Binding a mixed polar and aromatic surface on beta-L-arabinobiosidase

This site on beta-L-arabinobiosidase (HypBA2) from Bifidobacterium longum subsp. longum mixes charged and amide side chains with exposed proline and tyrosine rings. A binder must cover the nonpolar patches while compensating polar groups for the water they lose. Here the binder is an antibody Fv. All structures and binding effects below are predicted by computation, not measured at the bench.

Target: TNVDSASKSTTNVAKDADVTGTTYAEKDTNYPAKNAVDGKTVMESFWGTKGSENKTDTLNIKFKDGKQKIDDIRLYFYQSSSSQTISGYAEPANYKLEYQKDDGTWAPIADQVRTPNYAGANYNRIQFTPVETTTIRVTFTPQAGMAVGVKEIEAYNT

Starting design: VH: QVQLVQSGAEVKKPGASVKVSCKAFGYTFTGHGLHWVRQAPGQGLEWVGWINPNSGNTNYAQKFQGRVTMTRDTSISTAYMELSRLRSDDTAVYYCARVRWGYDAFDIWGQGTMVTVSS VL: DIQMTQSPSSVSASVGDRVTIACRASESISSYLNWYQQRPGKAPQLLIYAASRLQSGVPSRFSGSGSGTDFTLTINSLQPEDFATYYCQQSWYYPWTFGGGTKLEIK

This is the structural model for those sequences.
Amino acid sequence: TNVDSASKSTTNVAKDADVTGTTYAEKDTNYPAKNAVDGKTVMESFWGTKGSENKTDTLNIKFKDGKQKIDDIRLYFYQSSSSQTISGYAEPANYKLEYQKDDGTWAPIADQVRTPNYAGANYNRIQFTPVETTTIRVTFTPQAGMAVGVKEIEAYNT
Amino acid sequence: QVQLVQSGAEVKKPGASVKVSCKAFGYTFTGHGLHWVRQAPGQGLEWVGWINPNSGNTNYAQKFQGRVTMTRDTSISTAYMELSRLRSDDTAVYYCARVRWGYDAFDIWGQGTMVTVSS
Amino acid sequence: DIQMTQSPSSVSASVGDRVTIACRASESISSYLNWYQQRPGKAPQLLIYAASRLQSGVPSRFSGSGSGTDFTLTINSLQPEDFATYYCQQSWYYPWTFGGGTKLEIK
């Protein structure tokens, strides 16, 4: 149908979300968690985990408008390149995508189709059977010797 | 139909190496992670490591680091696990298993390959 | 490494019984807990993923519950084909680790 090709203008419900509960947000004032939900995907505006002693770090996204139906998440990673100003960042070795159920517990988002199916260096699109939730979280396992930078996470109902 | 078919049983002496193959059928080989799990006779299951068949990237359990190498040949949809400097406690059935990203469970298993290490 | 403690190690039961198997993780694994059935001489087969979701083709008498560190597999109205060894497994953090197994035997 026309709906699939026309749904690209759907509202990003993660923009300006409450990121309280993010595991490393308060320790790095230069790359705070709010940068992952500020709507900027092409600038050095990212949530960064460099300096974290955690084995994994979790980005927590509580939607500003309460419970939302979503089926499409987009995840943009910062990757250090030839730039010498911001070093030590690469896409995660793995990421786990979860939603919060009504009883407050967390469940994996099942039936995911990832493009690419591994963590891509920049853009990642994750489509799934719709869930209704107030909150999502993503838990990142970094590559050995690297940190994770998330330029943006977006969530849509497409 | 989706299946993983492994190479046949092996008998080896201590100090030797073994290379087990795992051929995928009925699905896009590069679209899923491929893991190796072993089971010693009468014992439980032990994760050895995995390979991303698309990139070739690997991750091994620390216990096997330095002795295991996982590779793949995408042109024939086949993964390989090579274990070197074998010792008698490496005697086990070695399974390959497919993971679907997202729920991270082993949804398809090979039939297993018995590797016996005896002097 | 995340240690998975499974209990009991064996259980004897009759056809028709309800059986419960427990699995405990040494640290939170959220809901990344899977259950496998292994019949003698066969490869393991996936029963339950994401703690409570039933794999396609698995009978509804199997159910899973739990989150965090404490998980349960329940088999209602045990059938002859259910006599096997059951393993829990966490997929939260590498290395992925298995419980020690529960051998379910006919009484």

HC and LC mark the binder's heavy and light chains, each numbered sequentially rather than by an antibody scheme. The starting design is the first running best.

1. Q: Is the variant with HC N52Y, HC N54V and LC S91E predicted to bind worse? A: Yes, far worse, so the starting design stays. Originally, HC Asn54 rests against target Tyr118, HC Asn52 grazes that ring, and the LC Ser91 backbone hydrogen-bonds to target Lys96. The variant cannot be placed reliably on the target. Crowding or burial of the new charge could be responsible, but no single change can be blamed.

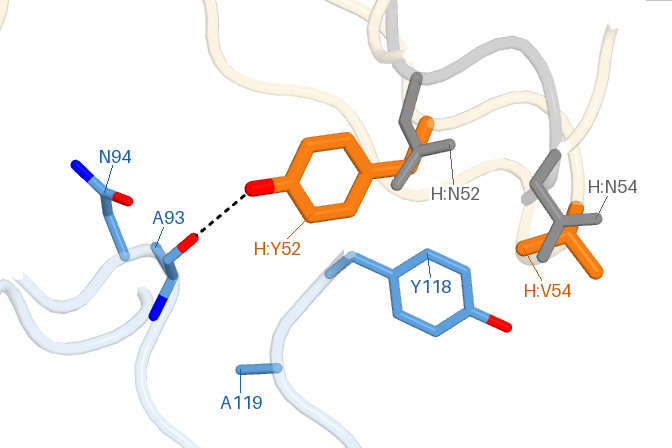
HC N52Y and N54V near target Ala93, Asn94, Tyr118 and Ala119, with old side chains gray, new ones orange and target residues blue. Each close-up shows one of several predicted models, with close polar atoms joined by dashes; some don't hold up in repeat predictions, and the text doesn't count them.

2. Q: How do HC G33A, LC Y93T and LC W96Y affect binding strength? A: Predicted strength increases, making this the running best. LC Tyr96 hydrogen-bonds to target Lys96, where tryptophan had no lasting contact. LC Thr93 largely gives up the packing against target Lys55 and Thr56, while HC position 33 stays out of contact. Elsewhere, LC Tyr94 gains hydrogen bonds to target Lys55 and Asn94, and HC Tyr103 meets target Pro108. Better polar pairing plausibly helps, though the changes share the credit.

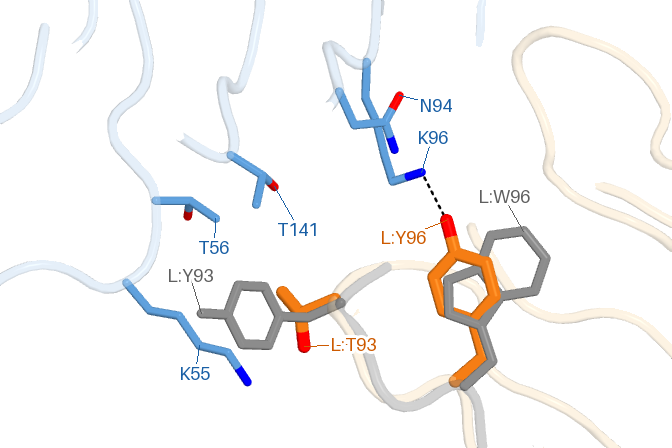
LC Y93T and W96Y with target Lys55, Thr56, Asn94, Lys96 and Thr141.

3. Q: True or false: HC R100W, W101N and G102A together would outperform the running best. A: False, they are predicted to underperform and are dropped. HC Asn101 loses the tryptophan's packing on target Asn117, and LC Tyr32 loses contact with target Glu98. HC Ala102 fits more closely than glycine against target Gln112 and Arg114, while neither residue at HC position 100 holds a contact. Losing the ring at HC position 101 may outweigh the added packing.

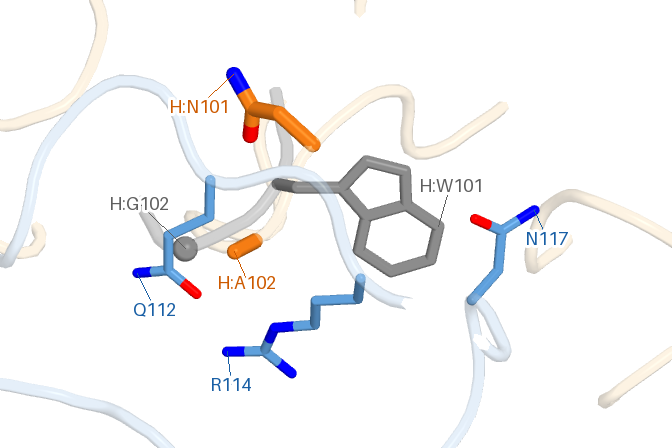
HC G102A and W101N with target Gln112, Arg114 and Asn117.

4. Q: Is the HC R100Y variant going to bind worse? A: No, it is predicted to bind slightly better and becomes the running best. A neutral ring replaces a positive charge in the third HC binding loop. Neither side chain steadily touches the target, so contacts leave this small gain unexplained.

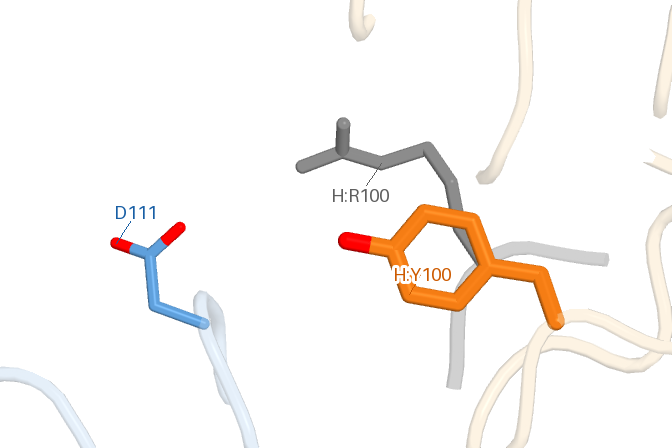
HC R100Y with target Asp111.

5. Q: What is the impact of LC S28E on binding strength? A: Predicted strength is essentially unaffected, and serine stays. This position in the first LC binding loop has no regular target partner with either the hydroxyl or the acid.

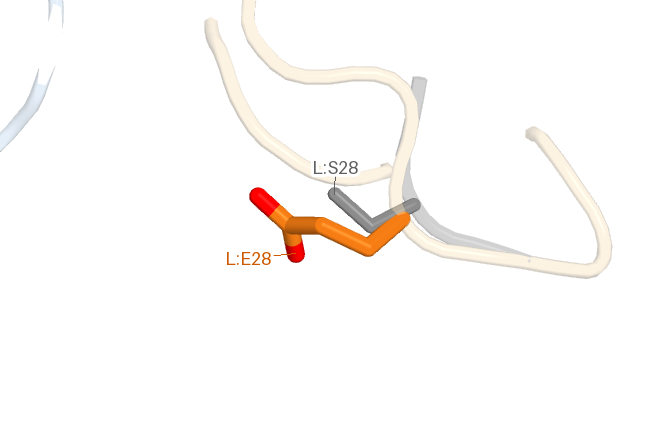
LC S28E, with no target residue near enough to draw.

6. Q: True or false: HC V99L would bind better than the running best. A: False, the two are predicted to roughly tie, so valine stays. Neither side chain engages the target. Nearby, HC Trp101 trades packing on target Tyr118 for Arg114, and HC Trp50 loses target Ala93, shifts that may offset one another.

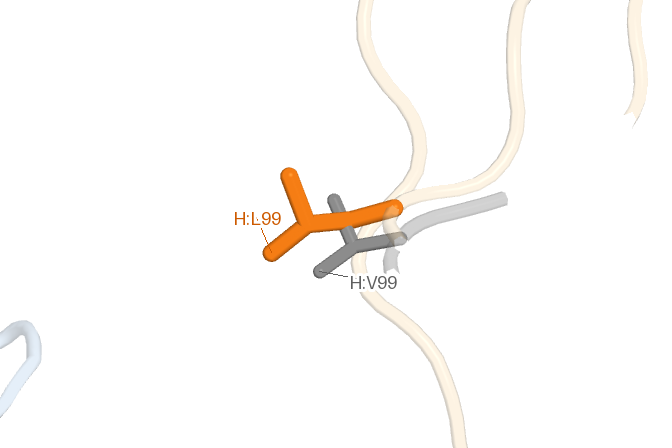
HC V99L, with no target residue near enough to draw.

7. Q: Is the variant with HC N57D and Y100R expected to bind worse? A: No, about equally, and the running best stands. HC Asn57 hydrogen-bonds to target Gln143, whereas aspartate loses that bond and sits near the similarly charged target Glu91. HC position 100 still lacks a steady contact. A new salt bridge between LC Asp1 and target Lys55 may compensate for the repulsion.

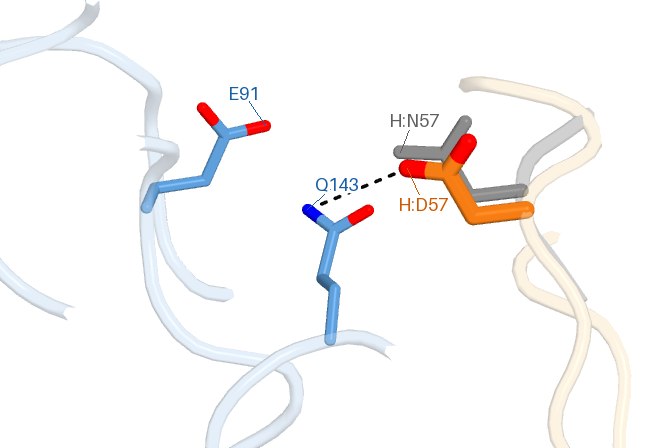
HC N57D with target Glu91 and Gln143.

8. Q: What do HC A33F and W101H do to binding strength? A: Modelled strength is about the same, so the pair is not kept. HC Phe33 reaches target Tyr118, which alanine does not, and HC His101 preserves the tryptophan's packing on target Asn117 and Tyr118. LC Asp1 pairs with target Lys55, and LC Ala50 meets target Pro108. A smaller ring seems adequate at HC position 101, but the added contacts bring no clear benefit.

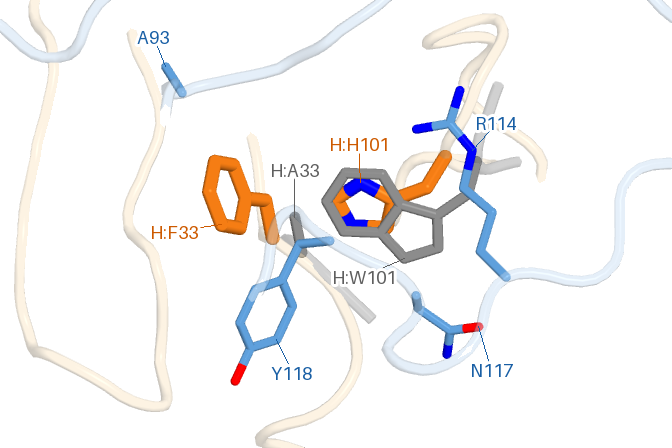
HC W101H and A33F with target Ala93, Arg114, Asn117 and Tyr118.

9. Q: True or false: HC D104N with LC Y32F would outperform the running best. A: False, predicted binding is far worse, and both are discarded. In the running best, HC Asp104 forms a salt bridge with target Lys96. LC Tyr32 lies against target Lys96, Glu98 and Pro108 and hydrogen-bonds to the target Leu97 backbone. The variant has no dependable bound arrangement. Because both changes roughly preserve shape, the missing charge, hydroxyl or both probably matter.

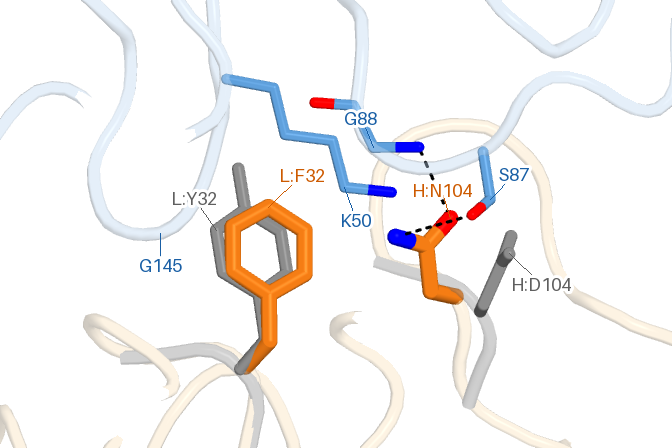
LC Y32F and HC D104N, with the old binder overlaid on the new pose beside target Lys50, Ser87, Gly88 and Gly145.

10. Q: Is the variant with HC Y100W, W101H and G102A going to bind worse? A: No, it is predicted to bind better and becomes the running best. HC Trp100 brushes target Gln112, unlike the tyrosine, and HC Ala102 packs against that glutamine where glycine only skims it. HC His101 retains contact with target Asn117 and Tyr118. New hydrogen bonds join HC His32 to target Asn117 and HC Tyr103 to the target Gln112 backbone, while LC Ala50 meets target Pro108. Trial 3 yields the same sequence except for HC Asn101, suggesting that the histidine ring is important to this combination.

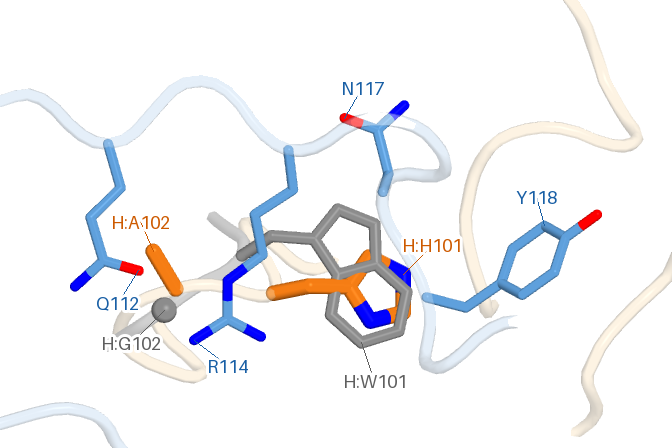
HC W101H and G102A with target Gln112, Arg114, Asn117 and Tyr118.

11. Q: How does HC S55R affect binding strength? A: Computed strength hardly moves, so serine stays. Arginine forms a salt bridge with target Glu91 where serine has no partner. The HC His101 backbone gains a hydrogen bond to target Arg114, while the LC Tyr94 backbone loses one to target Lys55. The charge pair may barely repay the cost of shedding water.

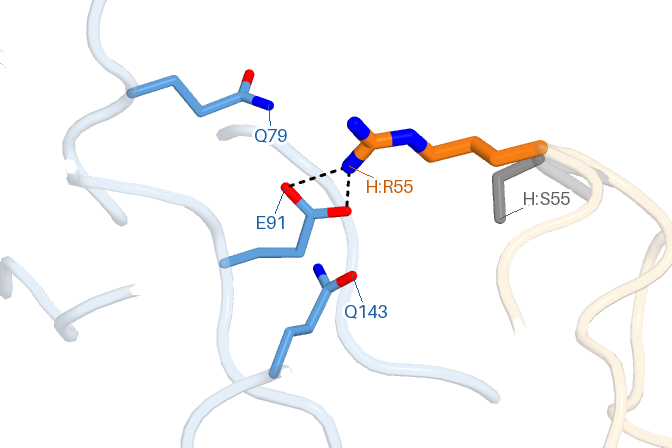
HC S55R with target Gln79, Glu91 and Gln143.

12. Q: True or false: HC H32Y, S55R and V99I together would beat the running best. A: False, they are predicted to bind slightly worse and are dropped. HC Tyr32 keeps histidine's contacts with target Asn117, HC Arg55 again pairs with target Glu91, and HC position 99 remains unengaged. The third HC loop gains contacts with target Gln112 and Arg114. However, HC Gly31 loses its backbone hydrogen bond to target Asn117 and HC Asn54 its packing on target Tyr118, which may tip the balance.

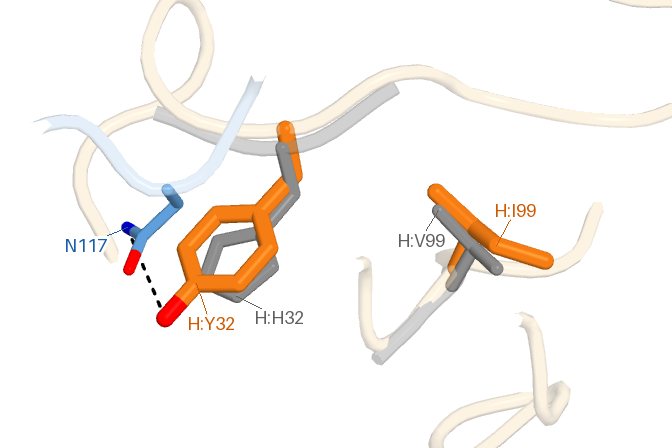
HC H32Y and V99I with target Asn117.

13. Q: Is the HC A33F variant expected to bind worse? A: No, about equally, and alanine stays. Phenylalanine adds packing on target Tyr118, which also gains contacts from HC Thr30 and Asn52 but loses those from HC Asn54. The LC Tyr94 backbone bond to target Lys55 disappears too. The target ring appears to exchange partners without net gain.

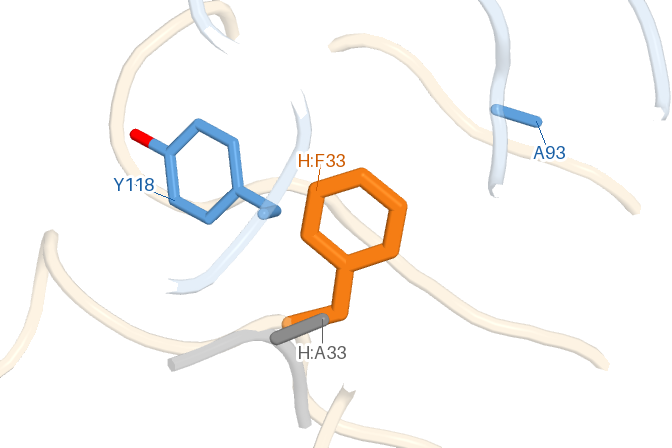
HC A33F with target Ala93 and Tyr118.

14. Q: What is the impact of LC Y96G on binding strength? A: Predicted strength decreases, so tyrosine stays. In the running best, LC Tyr96 only lightly touches target Asn94 and Lys96, and glycine loses even that. HC Trp50 also leaves target Ala93, while target Tyr118 swaps HC Asn54 for hydrogen bonds with HC His32, Ala33 and Asn52. These shifts suggest that the LC ring supports neighbouring HC loops.

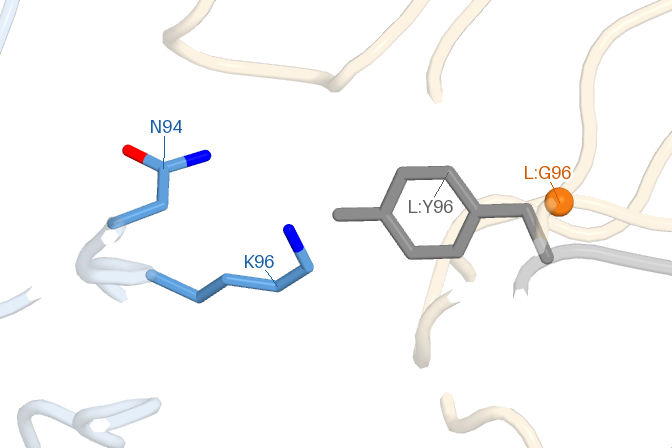
LC Y96G with target Asn94 and Lys96.

The overall best is the trial 10 design, predicted to bind far better than the start, with a confidently modelled interface. It carries HC G33A, R100W, W101H and G102A, plus LC Y93T and W96Y.

Final design: VH: QVQLVQSGAEVKKPGASVKVSCKAFGYTFTGHALHWVRQAPGQGLEWVGWINPNSGNTNYAQKFQGRVTMTRDTSISTAYMELSRLRSDDTAVYYCARVWHAYDAFDIWGQGTMVTVSS VL: DIQMTQSPSSVSASVGDRVTIACRASESISSYLNWYQQRPGKAPQLLIYAASRLQSGVPSRFSGSGSGTDFTLTINSLQPEDFATYYCQQSWTYPYTFGGGTKLEIK

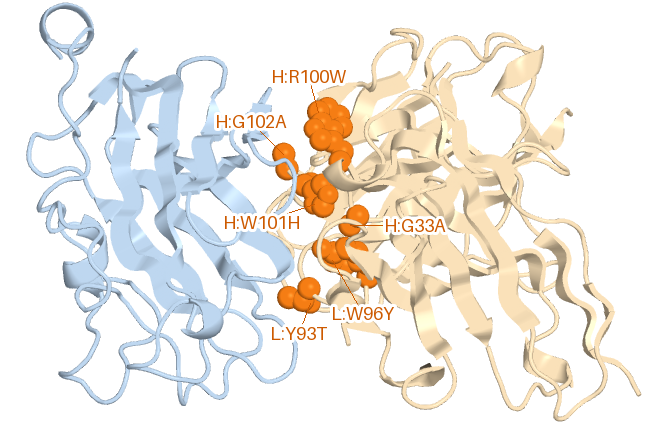
The final complex, with the target pale blue, the binder pale orange and side chains differing from the start as orange spheres.

The predictions favor surrounding target Lys96 with an acid at HC Asp104, a backbone hydrogen bond from LC Ser91, and rings at LC Tyr32 and Trp92. Hydroxyl-bearing LC Ser30, Tyr32 and Tyr94 suit the polar strands, while LC Tyr96 appears to supply supporting bulk. At target Asn117 and Tyr118, they favor a ring such as HC His101, flanked by hydrogen-bonding HC His32 and Asn54. Around target Gln112, they favor the combination of aromatic HC Trp100, small Ala102 and backbone-bonding Tyr103.

They argue against asparagine at HC position 101, glycine at LC position 96, removing the HC Asp104 charge and LC Tyr32 hydroxyl together, and combining HC N52Y and N54V with LC S91E. Extra peripheral salt bridges or another ring against target Tyr118 bring no clear predicted gain.